# Minibinder substitutions against the SET domain of SET domain-containing protein 9

The target is the SET domain of SET domain-containing protein 9 from Pongo abelii.

Target sequence: FSVAQATSSLISAGKGVFVTKGLVPKGAVVSMYPGTVYQKYEPIFFQSIGNPFIFRCLDGVLIDGNDKGISKVVYRSCNGRDRLGPLKMSDSTWLTSEIHNPLAVGQYVNNCSNDRAANVCYQEFDVPAVFPIELKQYLPNIAYSYDKHSPLRCVVLVALRDINQGEELFSNYY

The binder is a 64-residue minibinder that meets the target with two helices.

Starting sequence: SHMSPAEDREEIRKLRFLMQLAEIILQFLEDDLAAGIDPEEIRQLMRILRRYYAYEKRKLEALQ

The predicted pose of the binder on its target:
Amino acid sequence: FSVAQATSSLISAGKGVFVTKGLVPKGAVVSMYPGTVYQKYEPIFFQSIGNPFIFRCLDGVLIDGNDKGISKVVYRSCNGRDRLGPLKMSDSTWLTSEIHNPLAVGQYVNNCSNDRAANVCYQEFDVPAVFPIELKQYLPNIAYSYDKHSPLRCVVLVALRDINQGEELFSNYY
Amino acid sequence: SHMSPAEDREEIRKLRFLMQLAEIILQFLEDDLAAGIDPEEIRQLMRILRRYYAYEKRKLEALQ
Repeated sequence: FSVAQATSSLISAGKGVFVTKGLVPKGAVVSMYPGTVYQKYEPIFFQSIGNPFIFRCLDGVLIDGNDKGISKVVYRSCNGRDRLGPLKMSDSTWLTSEIHNPLAVGQYVNNCSNDRAANVCYQEFDVPAVFPIELKQYLPNIAYSYDKHSPLRCVVLVALRDINQGEELFSNYY
Repeated sequence: SHMSPAEDREEIRKLRFLMQLAEIILQFLEDDLAAGIDPEEIRQLMRILRRYYAYEKRKLEALQ
């Protein structure tokens, strides 16, 4: 299956995420929430002001999925900080018009409403420190503070039912 | 094993998502290989990913 961002079917919602090809089976990861990962107590002060793309994990971890302004600068700074020669420590293409990971559009999934039932849910898990460093370049997340021994929080969107081609994704995010 | 049943269920959930993540990355590598992008490097990344997938799969099987 494939997904892409496009103008939402909801008036005034701006962007949304659609299944553009194939069928998404129930239980599948359909999208990933991109951005800089802040541990509890890390400073997200200026990035948080007027920022609708901050995902709050259940334990207080934050993911800043804003692809513009200071949020974009911070992500790129963290990615450059962690680079090992030519080896990138995250996917930064979600910040550009040419996204290599087409699933890294989760920040544009709209909340469900009375007229639009949820078809995805958010699931959190940690990518362990033993994850191959060479493959981190495909993950659309990077930690605000460098610590090679810490897990990296990832948030995915998971299909609550089979989702057909042409359907827009809606989350039951609270 | 020193884990509670609730801890086992949470570990199984995590391992399933890690395996799906690996499958997603494998698809990106396959697409790059088909496009002729850095084929020797892409094949090496695929080998690394398959070893990691097998490692997580073994852990998942031991808990089921």

The site on the target is largely nonpolar. It takes in a strand surface around Gln123, Phe125 and Val156, a loop from Gly27 to Val29, and another from His100 to Leu103. Alongside these, the loop bearing Phe131 and Pro132 leads into a helical stretch with Glu134, Leu135 and Tyr138.

Nothing here has been assayed; all structures and binding effects are a model's predictions. Each candidate is compared with the parent sequence, meaning the best design at that point.

## Helix 2 and the strand surface

With Y52I, the binder is predicted to bind the target less tightly. Binder Tyr52, on helix 2, lies against target Phe131 and Pro132, whereas isoleucine reaches only Pro132 and the binder shifts in the site. An aromatic ring probably covers this loop better than a short, branched side chain.

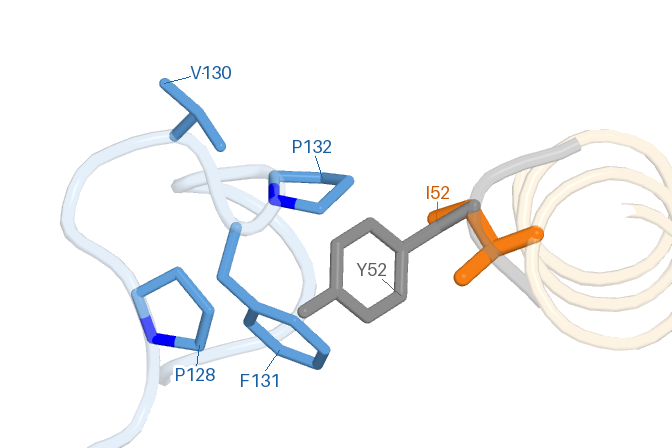
Y52I beside target Val130, Phe131 and Pro132, with the old side chain in gray, the new one in orange and target residues in blue. Only one of the repeated predictions is pictured each time, with dashes for its possible hydrogen bonds; the discussion ignores those that don't recur across predictions.

If you make D8I and L21I together, predicted binding goes up. Both lie on helix 1, where position 8 has no lasting target contact with either side chain. Binder Leu21 touches target Met32, Phe125 and Leu139; Ile21 keeps only Met32, while binder Gln20 gains contact with target Ala28. The contacts do not readily explain the improvement, and neither substitution can be credited alone. Both enter the parent sequence.

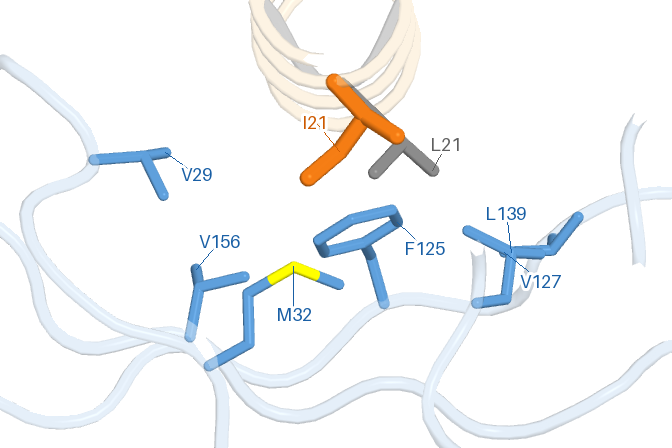
L21I among target Met32, Phe125 and Leu139.

When F17I and Y52F are introduced into the parent sequence, modelled binding holds steady. Binder Ile17 keeps target Gln123 and Phe125 but gives up Val29 and Val158. Binder Phe52 still covers target Phe131 and Pro132 and adds Val130, which suggests that the ring matters more here than the hydroxyl. The pair is not kept.

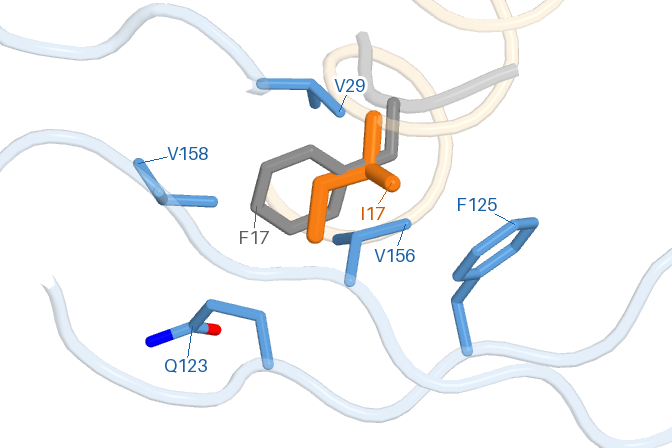
F17I with target Val29, Gln123, Phe125 and Val158.

With R13Y, the binder is expected to hold the target about as tightly. Binder Arg13 hydrogen-bonds to target Gln123 and the backbone of Glu124, while tyrosine finds no stable partner. Those bonds may be worth little net energy, as is common where water competes, or new packing by binder Ile21, Ile24 and Ile25 may compensate. Arg13 stays.

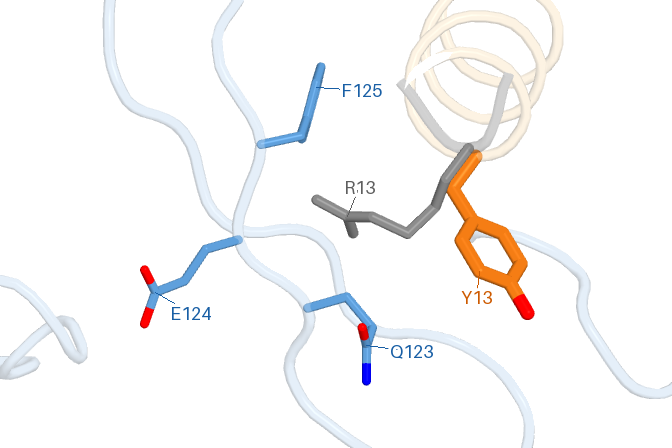
R13Y near target Gln123, Glu124 and Phe125.

If you make L18W, computed binding stays put. Binder Leu18 rests on target Phe125, Val127 and Pro128. Tryptophan leaves Phe125 and extends to Phe131, Leu139 and Cys154, but binder Ile21 loses target Met32 and binder Ile24 loses target Val29. The gains and losses may cancel, and the substitution is not retained.

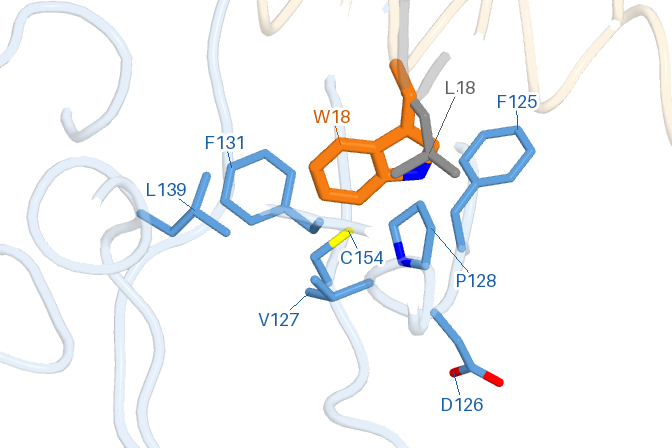
L18W with target Val127, Pro128, Phe131, Leu139 and Cys154.

When L18G goes into the parent sequence, predicted binding is again about level. Glycine only grazes target Phe125, so the leucine's packing is gone, although binder Ile21 now reaches Phe125. Since both tryptophan and glycine are tolerated, position 18 seems to contribute little. The parent sequence is unchanged.

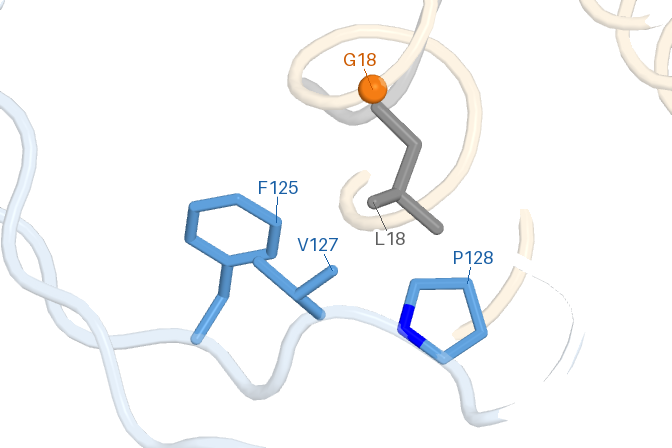
L18G opposite target Phe125, Val127 and Pro128.

With R13Y and L18I, the binder appears in the model to bind about as tightly. Binder Tyr13 merely brushes target Gln123, without the arginine's hydrogen bonds. Binder Ile18 keeps the leucine's partners and adds target Phe131. This agrees with the tolerance seen at each position separately, and neither substitution is kept.

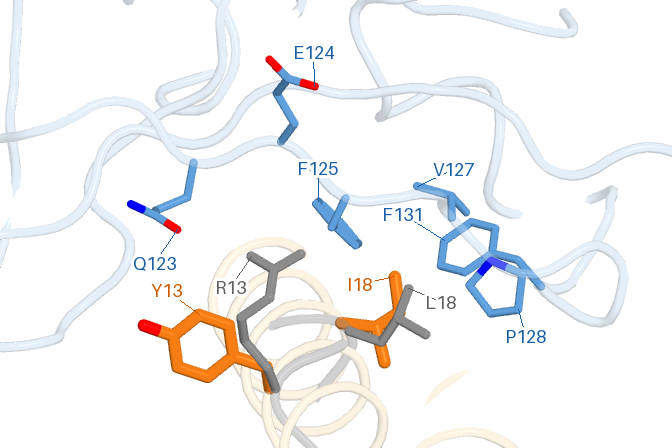
L18I and R13Y along target Gln123, Glu124, Phe125, Pro128 and Phe131.

## The middle of helix 1 and its neighbours

If you make I21W, predicted binding goes down. Binder Ile21 touches target Met32, whereas tryptophan reaches across to Phe131, Leu135, Tyr138 and Leu139 and hydrogen-bonds to the Tyr138 backbone. Meanwhile binder Phe17 and Ile24 lose target Val29. The bulky ring may ease the helix away from that side of the site, so a well-connected side chain need not make a better design. Ile21 stays.

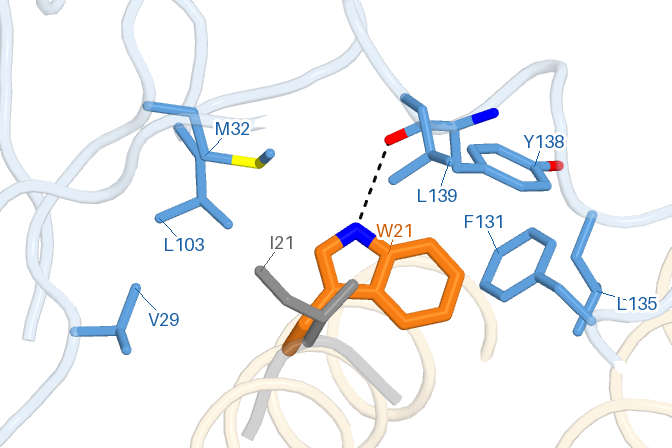
I21W among target Met32, Phe131, Leu135, Tyr138 and Leu139.

When Q20M, I24F, F28L and I48Y are introduced together, modelled binding declines sharply. The binder adopts a different pose. In the parent sequence, Gln20 hydrogen-bonds to the backbone of target Gly27 and Val29; methionine cannot do so and lies on Phe131 and Pro132 instead. Binder position 24 moves from target Val29 and Leu103 to the stretch from Phe125 to Phe131, and binder Leu28 also meets Phe125. Binder Tyr48 leaves the region of target Glu134 to hydrogen-bond with Lys26. No single substitution can be blamed, and all are dropped.

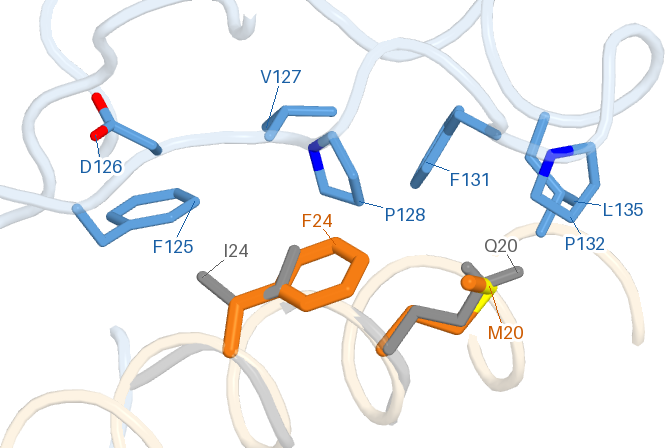
I24F and Q20M near target Phe125, Pro128, Phe131 and Pro132, with the old binder laid onto the new pose.

With F17M, the binder is predicted to bind about as tightly as before. Methionine keeps target Phe125 and Val158 while losing Val29 and Gln123, and binder Ile21 picks up Phe125. Position 17 apparently does not need an aromatic ring. The substitution is not carried forward.

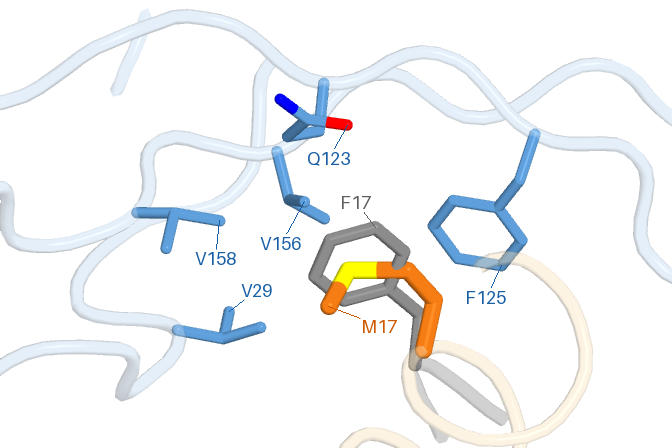
F17M with target Val29, Gln123, Phe125 and Val158.

If you make R13K and Q20V, computed binding falls steeply. The binder again sits differently, with Lys13 against target Tyr138 and Val20 against target Phe131. The hydrogen bonds from these positions to the target strand and the Gly27 loop are gone. They may together help set the register of a mostly nonpolar helix, though this candidate cannot separate their roles. The pair is discarded.

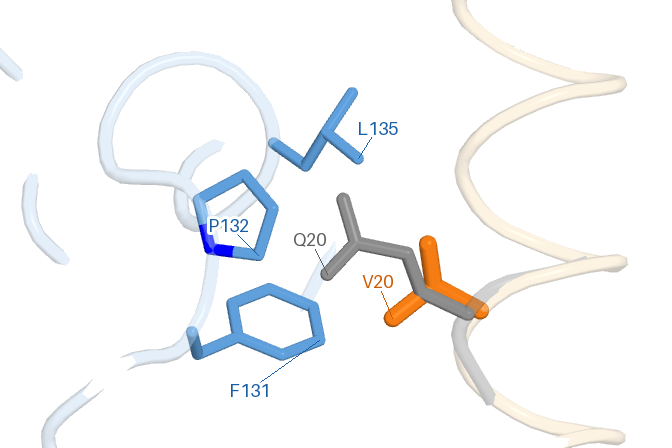
Q20V near target Phe131, Pro132 and Leu135, with the old binder laid onto the new pose.

When R13E, F17Q, L49W and E56T enter the parent sequence, predicted binding declines by a wide margin. Binder Glu13 loses the arginine's hydrogen bonds, and Gln17 places a polar amide against target Val29, Phe125 and Val156. On helix 2, Trp49 spreads beyond target Leu135 to Phe131 and Tyr138, while position 56 loses a marginal contact with target Pro128. Burying the amide and crowding by tryptophan are both plausible costs, but neither is isolated. None of the set is kept.

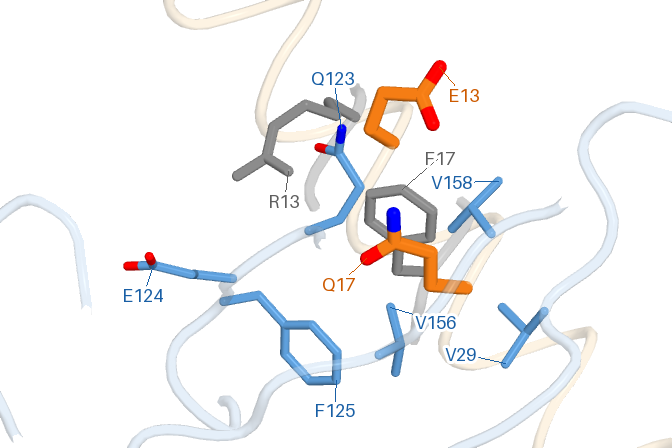
F17Q and R13E with target Val29, Gln123, Glu124, Phe125 and Val156.

With F17I alone, the binder is predicted to bind slightly more tightly. Isoleucine keeps target Gln123 and Phe125 and trades Val29 and Val158 for Val156. Binder Ile21 gains target Phe125, and binder Tyr52 gains target Val130. A compact nonpolar side chain may fit these strands a little better, although no benefit shows when it is paired with Y52F. F17I joins the parent sequence.

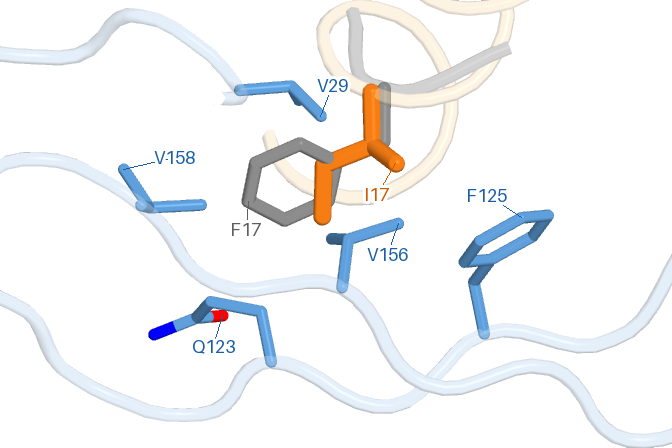
F17I against target Gln123, Phe125 and Val156.

## Around target Tyr138 and the His100 loop

If you make L29Y, modelled binding goes down. Binder Leu29 leans on target Tyr138. Tyrosine keeps that contact and also reaches target Leu135, but binder Leu45 loses Leu135. The larger ring may simply displace packing that helix 2 already supplies. Leu29 stays.

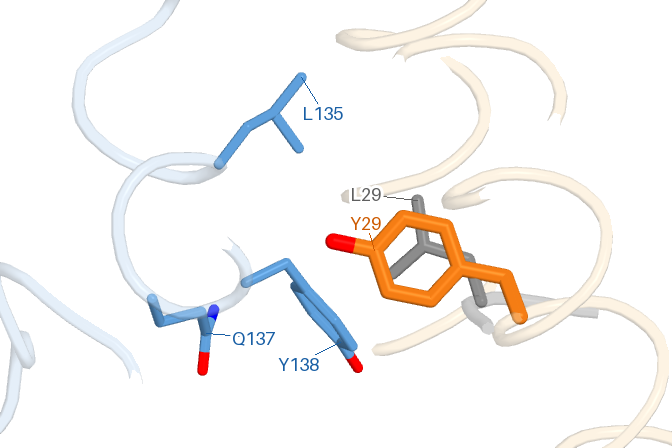
L29Y beside target Leu135, Gln137 and Tyr138.

When L18G, F28M, D32M and L49A are introduced, predicted binding improves slightly. Binder position 28 exchanges target Pro102 for His100 and Tyr138 while keeping Asn101. Binder Met32 also settles on His100 and Tyr138, where aspartate hardly reached the tyrosine. Binder Ala49 still touches target Leu135, which binder Ile25 and Ile48 now contact as Leu45 lets go, and Gly18 gives up the leucine's packing. Flexible nonpolar cover over His100 and Tyr138 may help, but the gain belongs to the set as a whole. All four are carried forward.

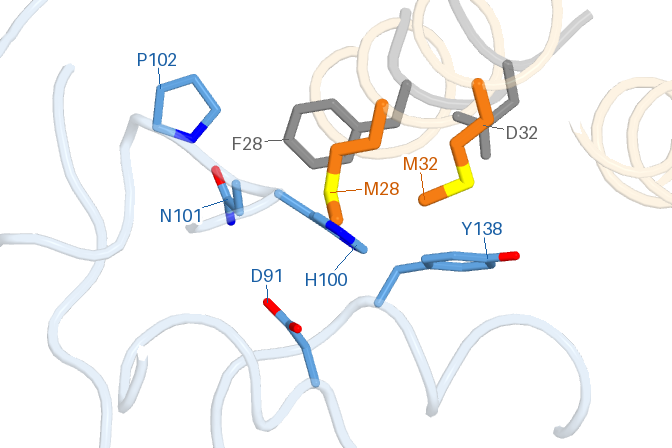
F28M and D32M with target His100, Asn101, Pro102 and Tyr138.

With R13L, M28H, I48R and Y55I, the binder is expected to bind less tightly. Binder His28 gains a hydrogen bond to the backbone of target His100, and binder Arg48 forms a salt bridge with target Glu134 but leaves Leu135. Binder Leu13 lacks the arginine's hydrogen bonds, and Ile55 loses the tyrosine's contact with target Val130. The new polar interactions, which carry a cost in shedding water, seem not to repay these losses. The set is dropped.

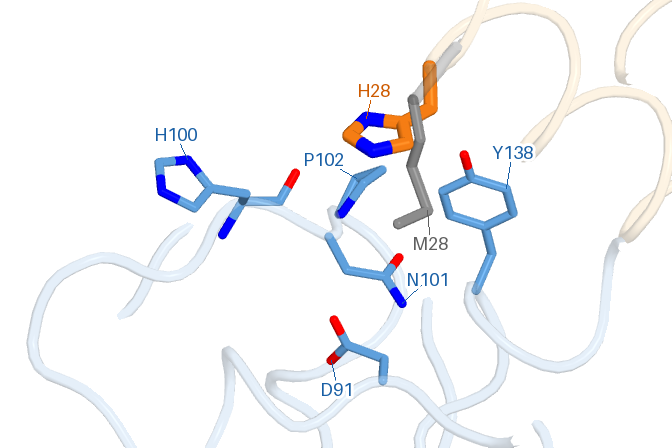
M28H near target His100, Asn101, Pro102 and Tyr138.

## The Gly27 and His100 loops and the end of helix 2

If you make Q20V alone, predicted binding goes down. Valine still touches target Val29, but its side chain cannot hydrogen-bond to the backbone of Gly27 or Val29. Contact with target Ala28 disappears, and binder Ile24 loses Val29 too. The Gly27 bond also lapses with R13Y and L18G without a predicted penalty, so the Val29 bond and the packing around it may matter more. Gln20 stays.

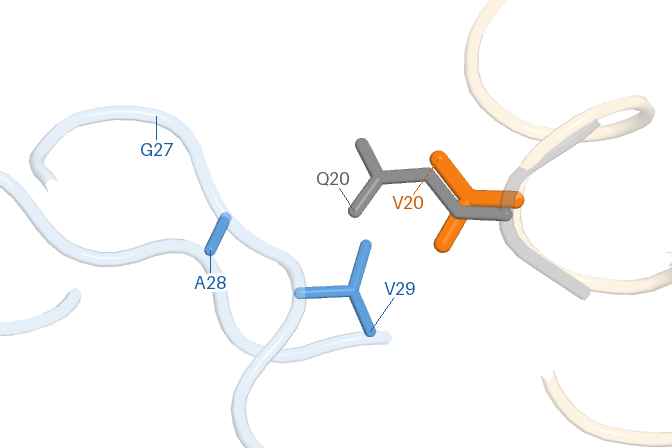
Q20V opposite target Gly27, Ala28 and Val29.

When M28I is introduced into the parent sequence, computed binding holds steady. Isoleucine meets target His100, Asn101 and Tyr138 just as methionine does, so either nonpolar shape appears to serve. The parent sequence keeps Met28.

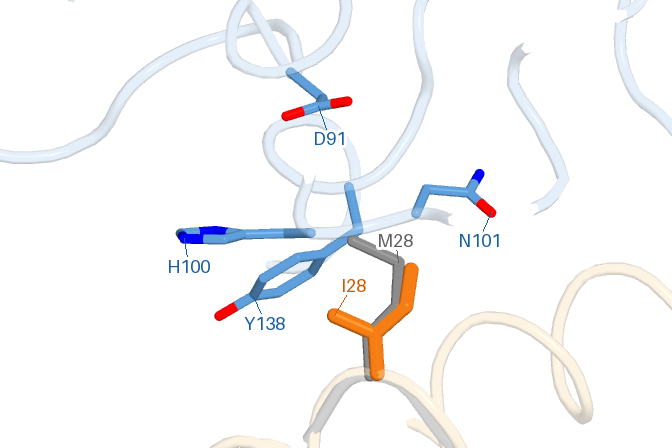
M28I with target His100, Asn101 and Tyr138.

With K59R, the binder is predicted to bind about as tightly. Neither side chain makes lasting contact with the target from this position late in helix 2, and the charge is the same. The substitution is not kept.

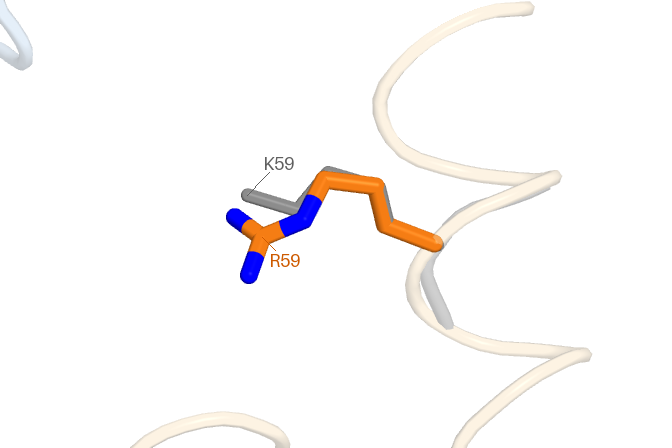
K59R, with no target residue close enough to be drawn.

## The whole interface

The best design carries D8I, F17I, L18G, L21I, F28M, D32M and L49A. It is predicted to bind far better than the starting sequence, and its interface is modelled with confidence.

Final sequence: SHMSPAEIREEIRKLRIGMQIAEIILQMLEDMLAAGIDPEEIRQLMRIARRYYAYEKRKLEALQ

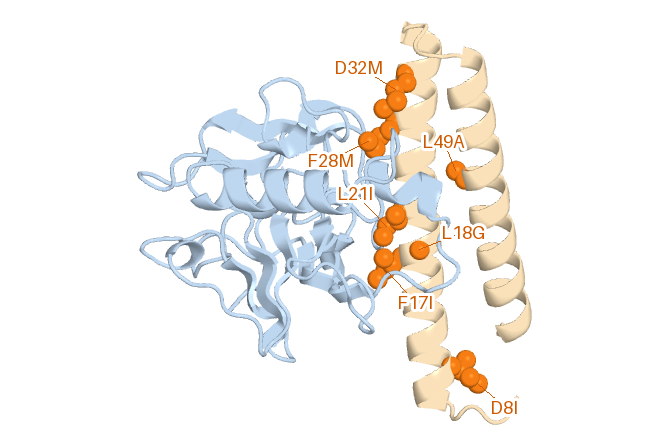
The final complex, with the target in pale blue, the binder in pale orange and side chains that differ from the start as orange spheres.

The predictions favor a helix 1 face of medium-sized nonpolar side chains. Binder Ile17 and Ile21 cover target Phe125, binder Ile24 meets target Val29, Met32 and Leu103, and binder Ile25 and Leu29 lie against target Tyr138. Methionine or isoleucine suits binder position 28 at the His100 loop, with methionine at 32 supported only as part of a set. On helix 2, Leu45, Ile48 and Ala49 cover the target helix around Leu135, and position 52 does best with an aromatic ring over target Phe131 and Pro132.

The polar residue most clearly favored is binder Gln20, whose amide bonds to the target backbone at Gly27 and Val29. Binder Arg13 can give way to tyrosine, though its other replacements all occur in poorer combinations, and position 18 accepts sizes from glycine to tryptophan. The predictions argue against removing the Gln20 amide, placing tryptophan at 21 or tyrosine at 29, or replacing the ring at 52 with isoleucine, and, less certainly, against a polar side chain at 17.